The target is cobyrinic acid A,C-diamide synthase from Enterobacteriaceae, an enzyme of vitamin B12 biosynthesis, and the sequence here may be just one domain of it. The site is a patch of strands and neighbouring loops, and the binder is an antibody Fv.

Target: MAIYAECGGLMYLGSTLEDSGGEIHQMANIIPGHSKMGKRLTRFGYCEAQAMQPTLLAVPGEIVRGHEFHYSDFIPETPAVMACRKVRDGRVLQEWAGGWQTGNTFASYLHVHFAQRPEMLQHWLAAARRVL

Starting design: VH: DVQLQESGPSLVKPSQTLSLTCSVTGDFDTEIPWSWIRKFPGNRLEYMGYVESDGSATYNPSLKSRISITRDTSKNQYYLDLNSVTTEDTATYYCANLVGYYWGQGTLVTVSA VL: DIVLTQSPATLSVTPGNSVSLSCRASQSVLNEIHWYQQKSHESPRLLIKFYPLRLSGIPSRFSGSGSGTDFTLSINSVETEDFGMYFCQQVFQNPYTFGGGTKLEIK

Co-folded model of the target and the binder:
């Protein structure tokens, strides 16, 4: 089964979630890591994610475009599979490691624009067919 | 392209405040976060902190009681204030963007009586 | 703070030979390691981010490997322009600490 999750889905698939009141909840523990709700937007706007290894959506070097909008932080326990950046007029404004993958499960804060490249959906479908 | 220039005093007395300015020129985005890093004698680098476009700053906890990093976006200037300096604050101070692509040439600040 | 230990402190090499520079973290930093080069009287220059990604314009003889706590910068067939200091930096958690550096010098 190939699973793609965004934003709240990443937090659900993580290990724990610390809510705004400081209380810690156990989560699905599929993507090892710990989420914490904050009081301000962590990241907002359009961004690019370059795959650093084979991923559900892209092969190494391919760029996935989307946007982020979230008030939480995710502290991962496994290496991110994408190099993410906010770019404007050819300038890198911010850069971070993001996107996490365990088996055929991929999760990130990135809201992916699937219309940009149809092959991204084909990568996902191919991964789903390989799972037995 | 993008140029960074640190400026400020080269000599500061103990217990005073070390104040430096980073002036940024060229074709850059004002939303870029800017950092201060220092290099001690003996080649040890220390990350001091950074300031975001909205003025929010994040500091190395070891410096939090005496450091201030601020910005003036209208002048494209970024400031470091380090209070209550000692001779152990003698270092070359660099400004750089948060992601580390652009660095100033560095300025040596000596703290001595 | 996460401590990065670089070894050796000094590495003497004949141009044309290959070298590996070690960076060990006191706790896992996943893949969030950057590598910088600093030549005498110059500012640091970012070579590699997240250990696998070489920046544009950096020669292919530079490569990074490792994960977790153990990281290596490899320089295949060292050229005379490569001599200088090399620093690793973890960008996993604040403060974004640096290693103590490795001096690469001509043998």
């Amino acid at each position: 089964m190939a699973i793609y999750a965004e934003c709240g889905g990443l937090m659900y698939l993580g290990s724990t979630l610390e809510d705004s009141g400081g209380e810690i909840h156990q989560m699905a523990n599929i993507i090892p890591g710990h989420s914490k709700m904050g009081k301000r937007l962590t990241r907002f706007g359009y961004c690019e994610a370059q795959a650093m290894q084979p991923t559900l959506l892209a092969v190494p070097g391919e760029i996935v475009r989307g946007h982020e909008f979230h008030y939480s932080d995710f502290i991962p326990e496994t290496p991110a599979v994408m190099a993410c950046r906010k770019v404007r007029d050819g300038r890198v404004l911010q850069e971070w490691a993001g996107g996490w993958q365990t088996g055929n499960t991929f999760a990130s804060y990135l809201h992916v624009h699937f219309a940009q490249r149809p092959e991204m959906l084909q990568h996902w479908l191919a991964a789903a067919r390989r799972v037995l | 392209d993008v140029q960074l220039q640190e400026s400020g005093p080269s000599l500061v007395k103990p217990s005073q405040t070390l104040s430096l300015t980073c002036s940024v020129t060229g074709d850059f985005d004002t939303e870029i976060p800017w950092s201060w890093i220092r290099k001690f004698p003996g080649n040890r680098l220390e990350y001091m902190g950074y300031v975001e476009s909205d003025g929010s700053a994040t500091y190395n906890p070891s410096l939090k009681s005496r450091i201030s990093i601020t910005r003036d976006t209208s002048k494209n200037q970024y400031y470091l204030d380090l209070n209550s300096v000692t001779t152990e604050d003698t270092a070359t101070y660099y400004c750089a963007n948060l992601v580390g692509y652009y660095w100033g040439q560095g300025t040596l600040v000596t703290v001595s009586a | 703070d996460i401590v990065l230990t670089q070894s050796p402190a000094t590495l003497s090499v004949t141009p044309g030979n290959s070298v590996s520079l070690s960076c060990r973290a006191s706790q896992s930093v996943l893949n969030e390691i950057h590598w910088y080069q600093q030549k005498s009287h110059e500012s640091p220059r970012l070579l590699i981010k997240f250990y696998p990604l070489r920046l544009s314009g950096i020669p292919s003889r530079f490569s990074g490997s490792g994960s977790g706590t153990d990281f290596t910068l490899s320089i295949n067939s060292v050229e005379t322009e490569d001599f200088g200091m090399y620093f690793c930096q973890q960008v996993f958690q604040n403060p974004y600490t640096f290693g103590g550096g490795t001096k690469l010098e001509i043998k």

The structures and the binding outcomes drawn from them are all computed, and nothing has been measured. Numbering runs sequentially along each chain. Binder residues are marked VH or VL, and unmarked residues belong to the target.

In the starting model, acidic VH residues pair with the target's Arg40, Lys86, Arg88 and Arg91. CDR-H3 lies along the strand from Val92 to Glu95, while VL covers the Pro76 to Pro79 loop and the surface around Met52 and Trp96. Each mutant is made from, and compared with, the best design so far, which I call the working design.

VH Pro33His/Ser53Tyr probably improves binding, going by the prediction. VH Pro33 grazes Leu93 and Gln94, and the histidine grazes only Gln94. VH Ser53 has no steady contact, whereas the tyrosine just reaches Phe44 and Gln94. VH Glu52 also gains a salt bridge to Arg40, so the benefit may be indirect. Both changes enter the working design.

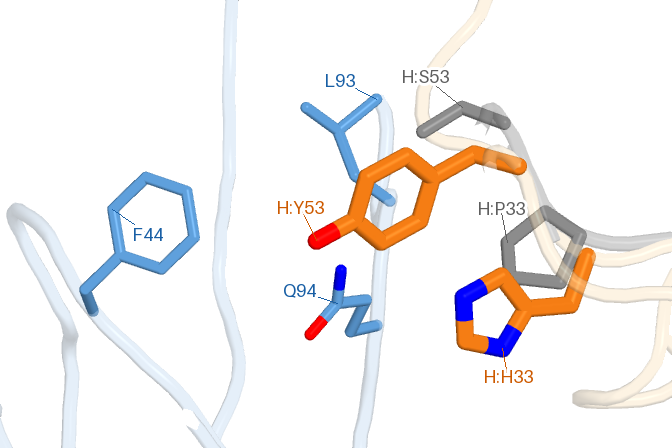
VH Pro33His/Ser53Tyr near Phe44, Leu93 and Gln94, with old side chains gray, new ones orange and target residues blue. Throughout, dashed lines are the polar contacts of just the one model drawn; some don't hold up in repeat predictions, and the text doesn't count them.

Predicted binding, given VH Val99His/VL Asn31Met, drops sharply. VH Val99 normally rests against Gln94 and Glu95, and VL Asn31 sits on Pro79 while hydrogen bonding to the Ala80 backbone. The mutant cannot be placed reliably on the target. Larger side chains may crowd either spot, but I can't tell which matters. The working design stays.

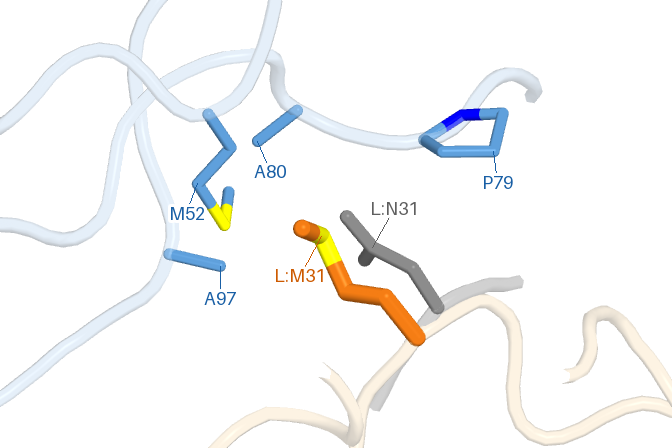
VL Asn31Met beside the target's Met52, Pro79, Ala80 and Ala97.

With VH Tyr101Arg/VL Phe50Val, the binder is predicted to hold the target far less firmly. VH Tyr101 lies on Val92 and hydrogen bonds to Glu95, and VL Phe50 spans Met52, Ala83, Glu95, Trp96 and Ala97. No trustworthy pose emerges without them. Valine is probably too small to cover that patch, though two rings go at once. Neither change is kept.

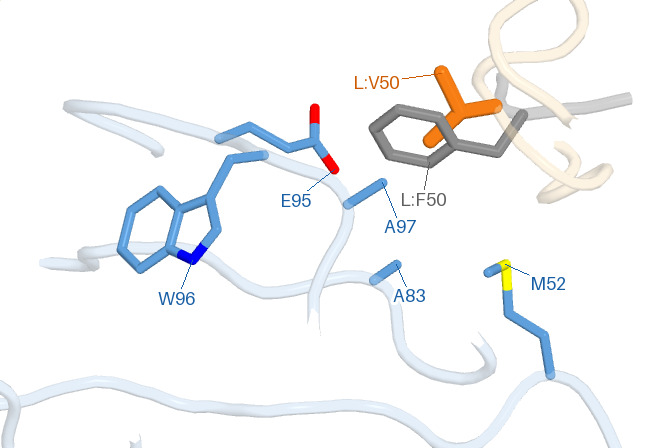
VL Phe50Val overlaid on the earlier pose, among Met52, Ala83, Glu95, Trp96 and Ala97.

My reading of the prediction is that VH Ile32Asp/VL Arg54Lys weakens binding. VH Ile32 packs against Leu93, which the aspartate hardly reaches, and neither residue at VL 54 makes a steady contact. The likelier cause is trading a hydrophobic partner for a short, charged one beside a leucine. The mutant is dropped.

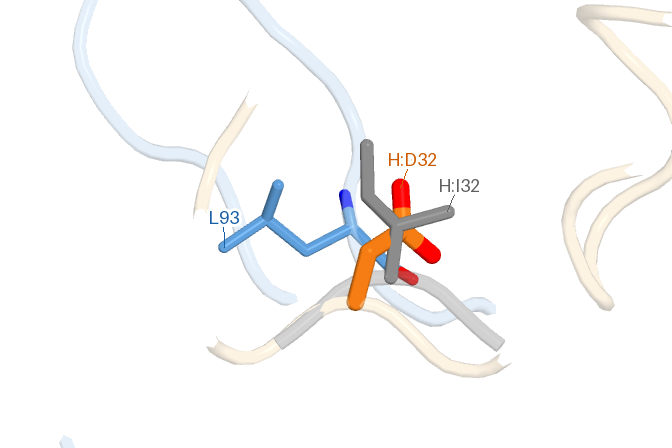
VH Ile32Asp next to the target's Leu93.

VL Phe50Ile/Leu53Val is expected to impair binding severely. It shrinks both the broad VL Phe50 ring and VL Leu53, which leans on Met52, and the resulting complex is too uncertain to read. Both replacements are hydrophobic, so together with the earlier valine at VL 50, this suggests the patch needs size and a flat face as well. The working design is unchanged.

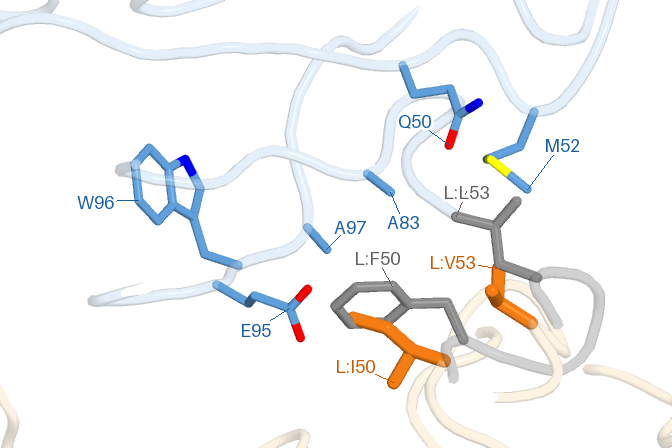
VL Phe50Ile/Leu53Val with Gln50, Met52, Ala83 and Glu95 to Ala97 of the target.

Computed binding, given VH Asp27Gln/VL Leu53Met, stays about level. At VH 27, glutamine gives up the salt bridge to Arg91 but still packs against it and hydrogen bonds to it. The flexible methionine at VL 53 keeps Met52 and adds Gln50 and Ala83, and VH Tyr101 settles against Glu95. Gains and losses may cancel, or both may be small. Neither change carries forward.

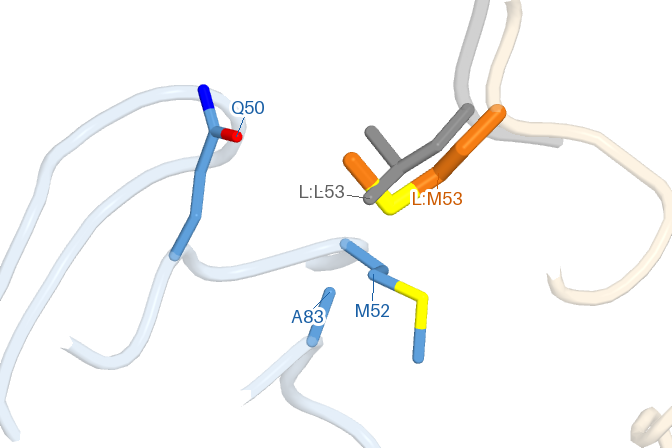
VL Leu53Met beside the target's Gln50, Met52 and Ala83.

With VH Tyr53Phe/Tyr101Asp, the modelled binder holds the target less firmly. VH 53 loses only a hydroxyl from a ring that brushes Phe44 and Gln94. VH 101 loses the ring on Val92 and puts a negative charge where the tyrosine bonds to Glu95. I suspect the second change, although there is no dependable pose to check. The pair is set aside.

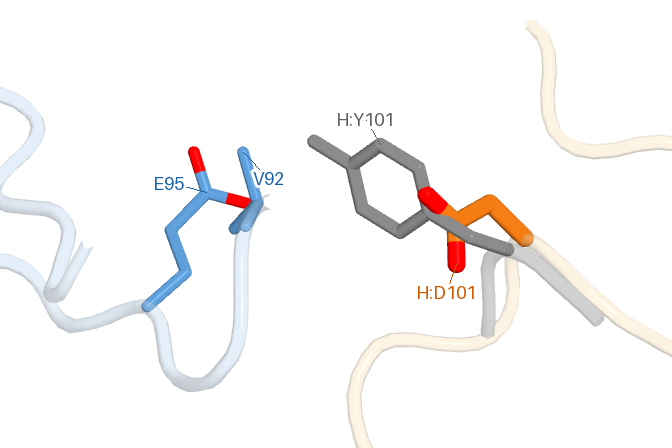
VH Tyr101Asp near the target's Val92 and Glu95.

My guess from the models is that VH Phe28Ser/Leu98Asn strengthens binding. VH Phe28 only skims Arg91, and the serine has no steady contact, nor does either residue at VH 98. Elsewhere, VH Glu31 gains packing on Lys86, and VL Lys49 no longer sits close to the like-charged Arg85. The loops may settle differently, but direct contacts don't explain the gain. Both changes join the working design.

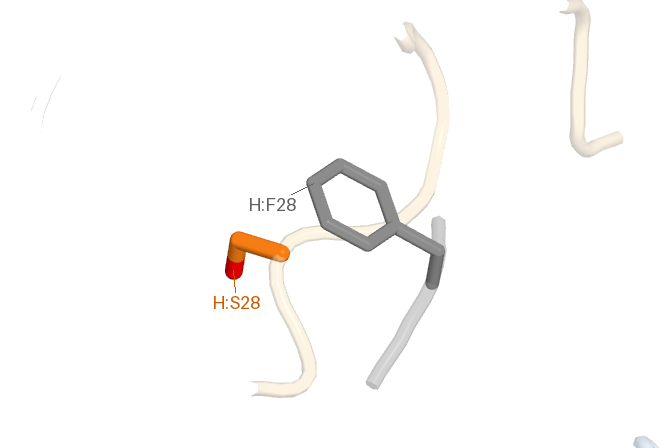
VH Phe28Ser, with the old binder overlaid on the new pose.

VH Asp29Ile/Asn97Val probably impairs binding, as modelled. VH Asp29 forms a salt bridge with Arg88 and touches Leu93, and isoleucine does neither. VH 97 grazes Val92 either way. VH Asp27 picks up Arg88, and VH Asn98 and VH Tyr101 gain some packing, but VH Glu31 loses its packing on Lys86 and VH Val99 comes off Gln94 and Glu95. The rearrangement seems a poor substitute, and the mutant is not kept.

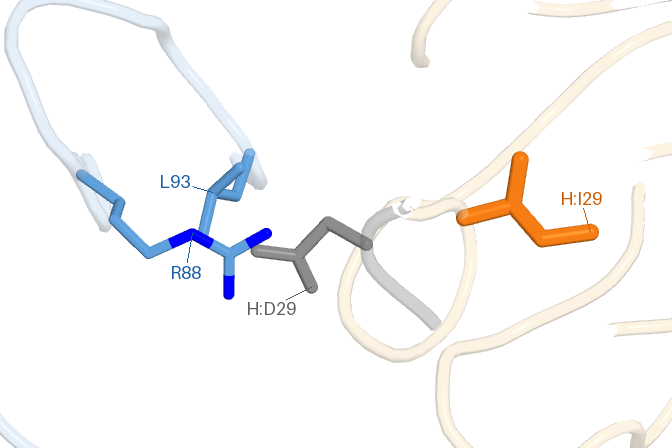
VH Asp29Ile beside the target's Arg88 and Leu93.

Predicted binding, given VL Leu30Tyr/Asn31Leu, falls steeply. VL Leu30 fits along Pro76, Glu77, Thr78 and Pro79, with VL Asn31 beside it on Pro79 and the Ala80 backbone. The mutant finds no convincing placement. Tyrosine may be too bulky for this loop, and leucine has no polar group to offer. As with the earlier methionine, a hydrophobic residue at VL 31 accompanies a large loss, though neither is tested alone. The working design stands.

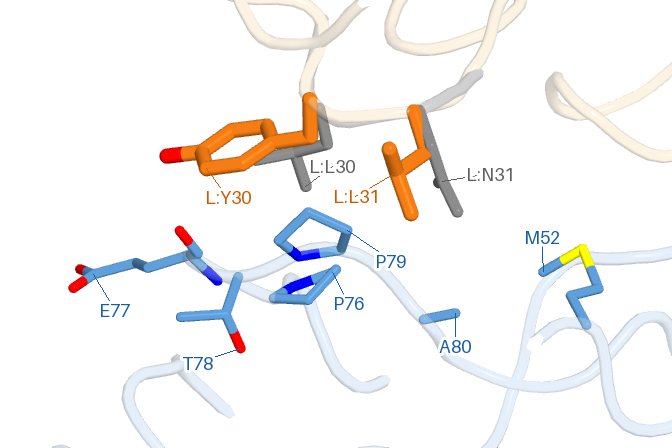
VL Leu30Tyr/Asn31Leu overlaid on the earlier pose, near Met52 and Pro76 to Ala80.

With VH Tyr101Glu/Tyr102Phe, the binder is expected to grip less firmly. The glutamate loses the Val92 packing and the Glu95 hydrogen bond, and sets its own negative charge close to Glu95. VH 102 loses only a glancing touch on Arg91. Lost packing and repulsion at VH 101 are the plausible causes, which also fits the aspartate result. Both changes are discarded.

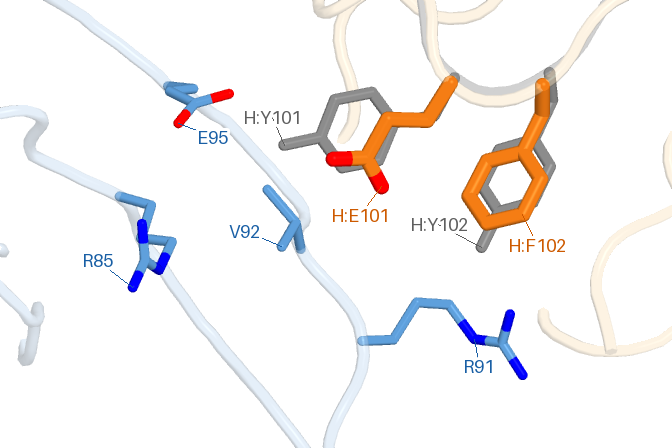
VH Tyr101Glu/Tyr102Phe with the target's Arg85, Arg91, Val92 and Glu95.

I take the prediction to mean that VH Val99Asn/VL Pro52Val strengthens binding. Where VH Val99 packs against Gln94 and Glu95, asparagine stays on Glu95 and hydrogen bonds to its backbone, a natural role for a small amide beside a strand. VL 52 touches Met52 before and after. New packing appears for VH Val2 on Arg91, VH Glu31 on Leu93 and VH Tyr101 on Glu95, while the VH Asp27 salt bridge to Arg91 and the VL Asn31 bond to Ala80 disappear. The new backbone bond is an attractive explanation, but the two changes can't be separated. Both go into the working design.

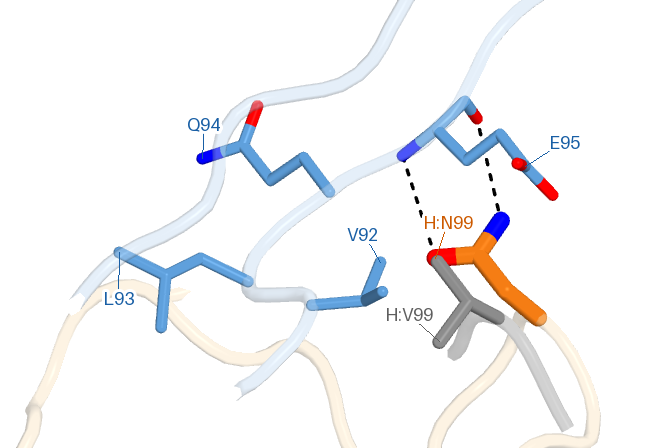
VH Val99Asn along the target's Val92, Leu93, Gln94 and Glu95.

VH Asp27Gln/Asn97Leu probably impairs binding in the model. VH 27 loses its packing on Arg91, and VH 97 its faint touch on Val92. VH Val2 also leaves Arg91, VH Asp29 leaves Leu93, and VH Glu31 loses a backbone hydrogen bond to Gln94. Since the glutamine is tolerated in an earlier mutant, I suspect the leucine disturbs the neighbouring loops. Neither is retained.

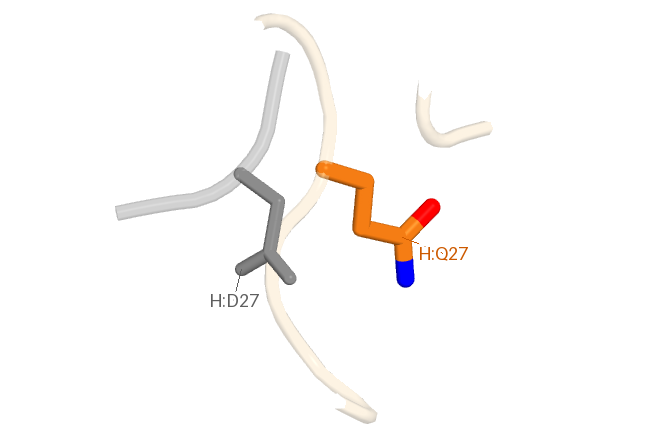
VH Asp27Gln, with the old binder overlaid on the new pose.

Modelled binding, given VH Asp27Asn/Asp54Leu, stays roughly level. The asparagine keeps the packing on Arg91 and adds a hydrogen bond to it, and VH Asp29 gains packing on Arg88. At VH 54, the salt bridge to Arg40 gives way to a marginal touch. That bridge may be worth little, or the gains may offset it. The working design remains as it is.

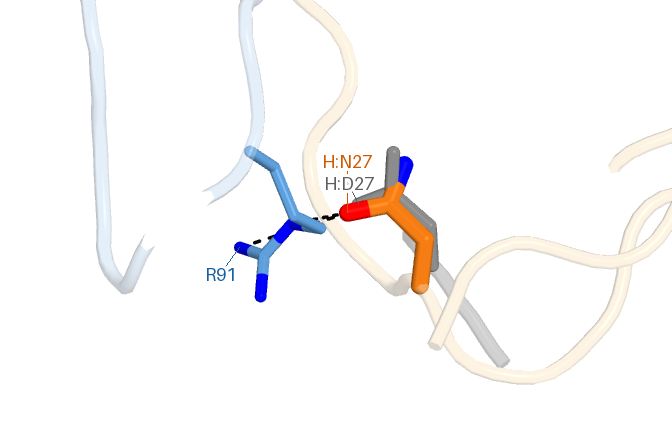
VH Asp27Asn beside the target's Arg91.

With VH Asp27Gln/Tyr102Trp, the binder is predicted to hold the target about as firmly. The packing of VH 27 on Arg91 fades to a graze. VH Tyr102 hydrogen bonds to the Val92 backbone in the working design, whereas tryptophan lies against Arg91 instead. Aromatic rings suit arginine, so this may be an even trade. It is not carried forward.

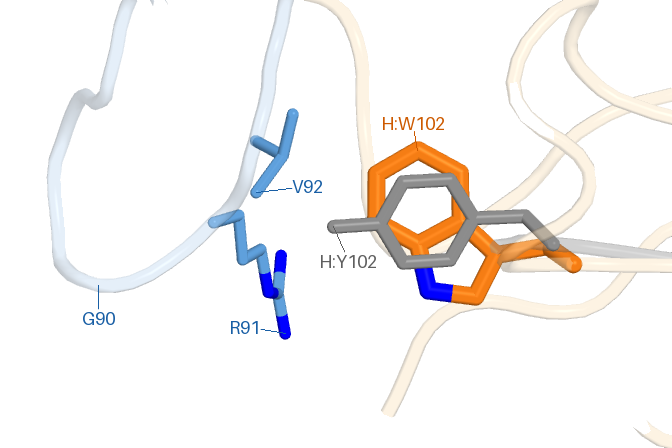
VH Tyr102Trp near the target's Gly90, Arg91 and Val92.

The best design overall carries VH Phe28Ser/Pro33His/Ser53Tyr/Leu98Asn/Val99Asn and VL Pro52Val. It is predicted to bind far better than the start, with moderate confidence in the modelled interface.

Final design: VH: DVQLQESGPSLVKPSQTLSLTCSVTGDSDTEIHWSWIRKFPGNRLEYMGYVEYDGSATYNPSLKSRISITRDTSKNQYYLDLNSVTTEDTATYYCANNNGYYWGQGTLVTVSA VL: DIVLTQSPATLSVTPGNSVSLSCRASQSVLNEIHWYQQKSHESPRLLIKFYVLRLSGIPSRFSGSGSGTDFTLSINSVETEDFGMYFCQQVFQNPYTFGGGTKLEIK

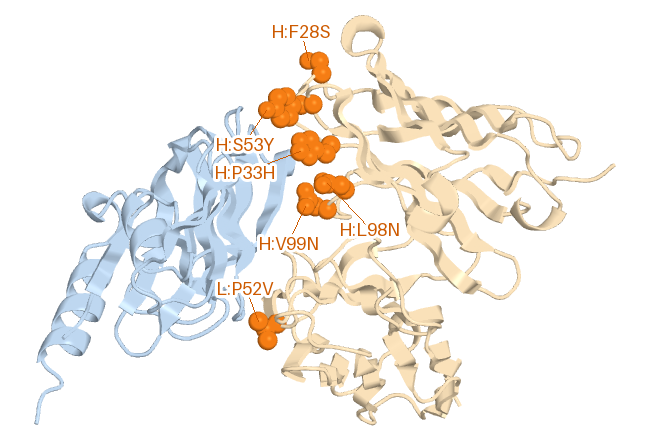
The final complex, with the target pale blue, the binder pale orange and side chains that differ from the start as orange spheres.

The predictions favor two aromatic anchors: phenylalanine at VL 50 across the Met52, Ala83 and Trp96 patch, and tyrosine at VH 101 against Val92 and Glu95. Around them, they favor hydrophobic VH Ile32 on Leu93, VL Leu30 and VL Asn31 on the Pro76 to Pro79 loop, and acids at VH 29 and VH 31 facing Arg88 and Lys86. Asparagine at VH 99, bonding to the Glu95 backbone, does well alongside valine at VL 52. The charges at VH 27 and VH 54 look more negotiable.

They argue against smaller aliphatic residues at VL 50, charge at VH 101 or VH 32, and hydrophobic replacements at VL 31, VH 29 or VH 97. Every mutant carries two changes, so these assignments are inferences, firmest where different mutants at one position agree.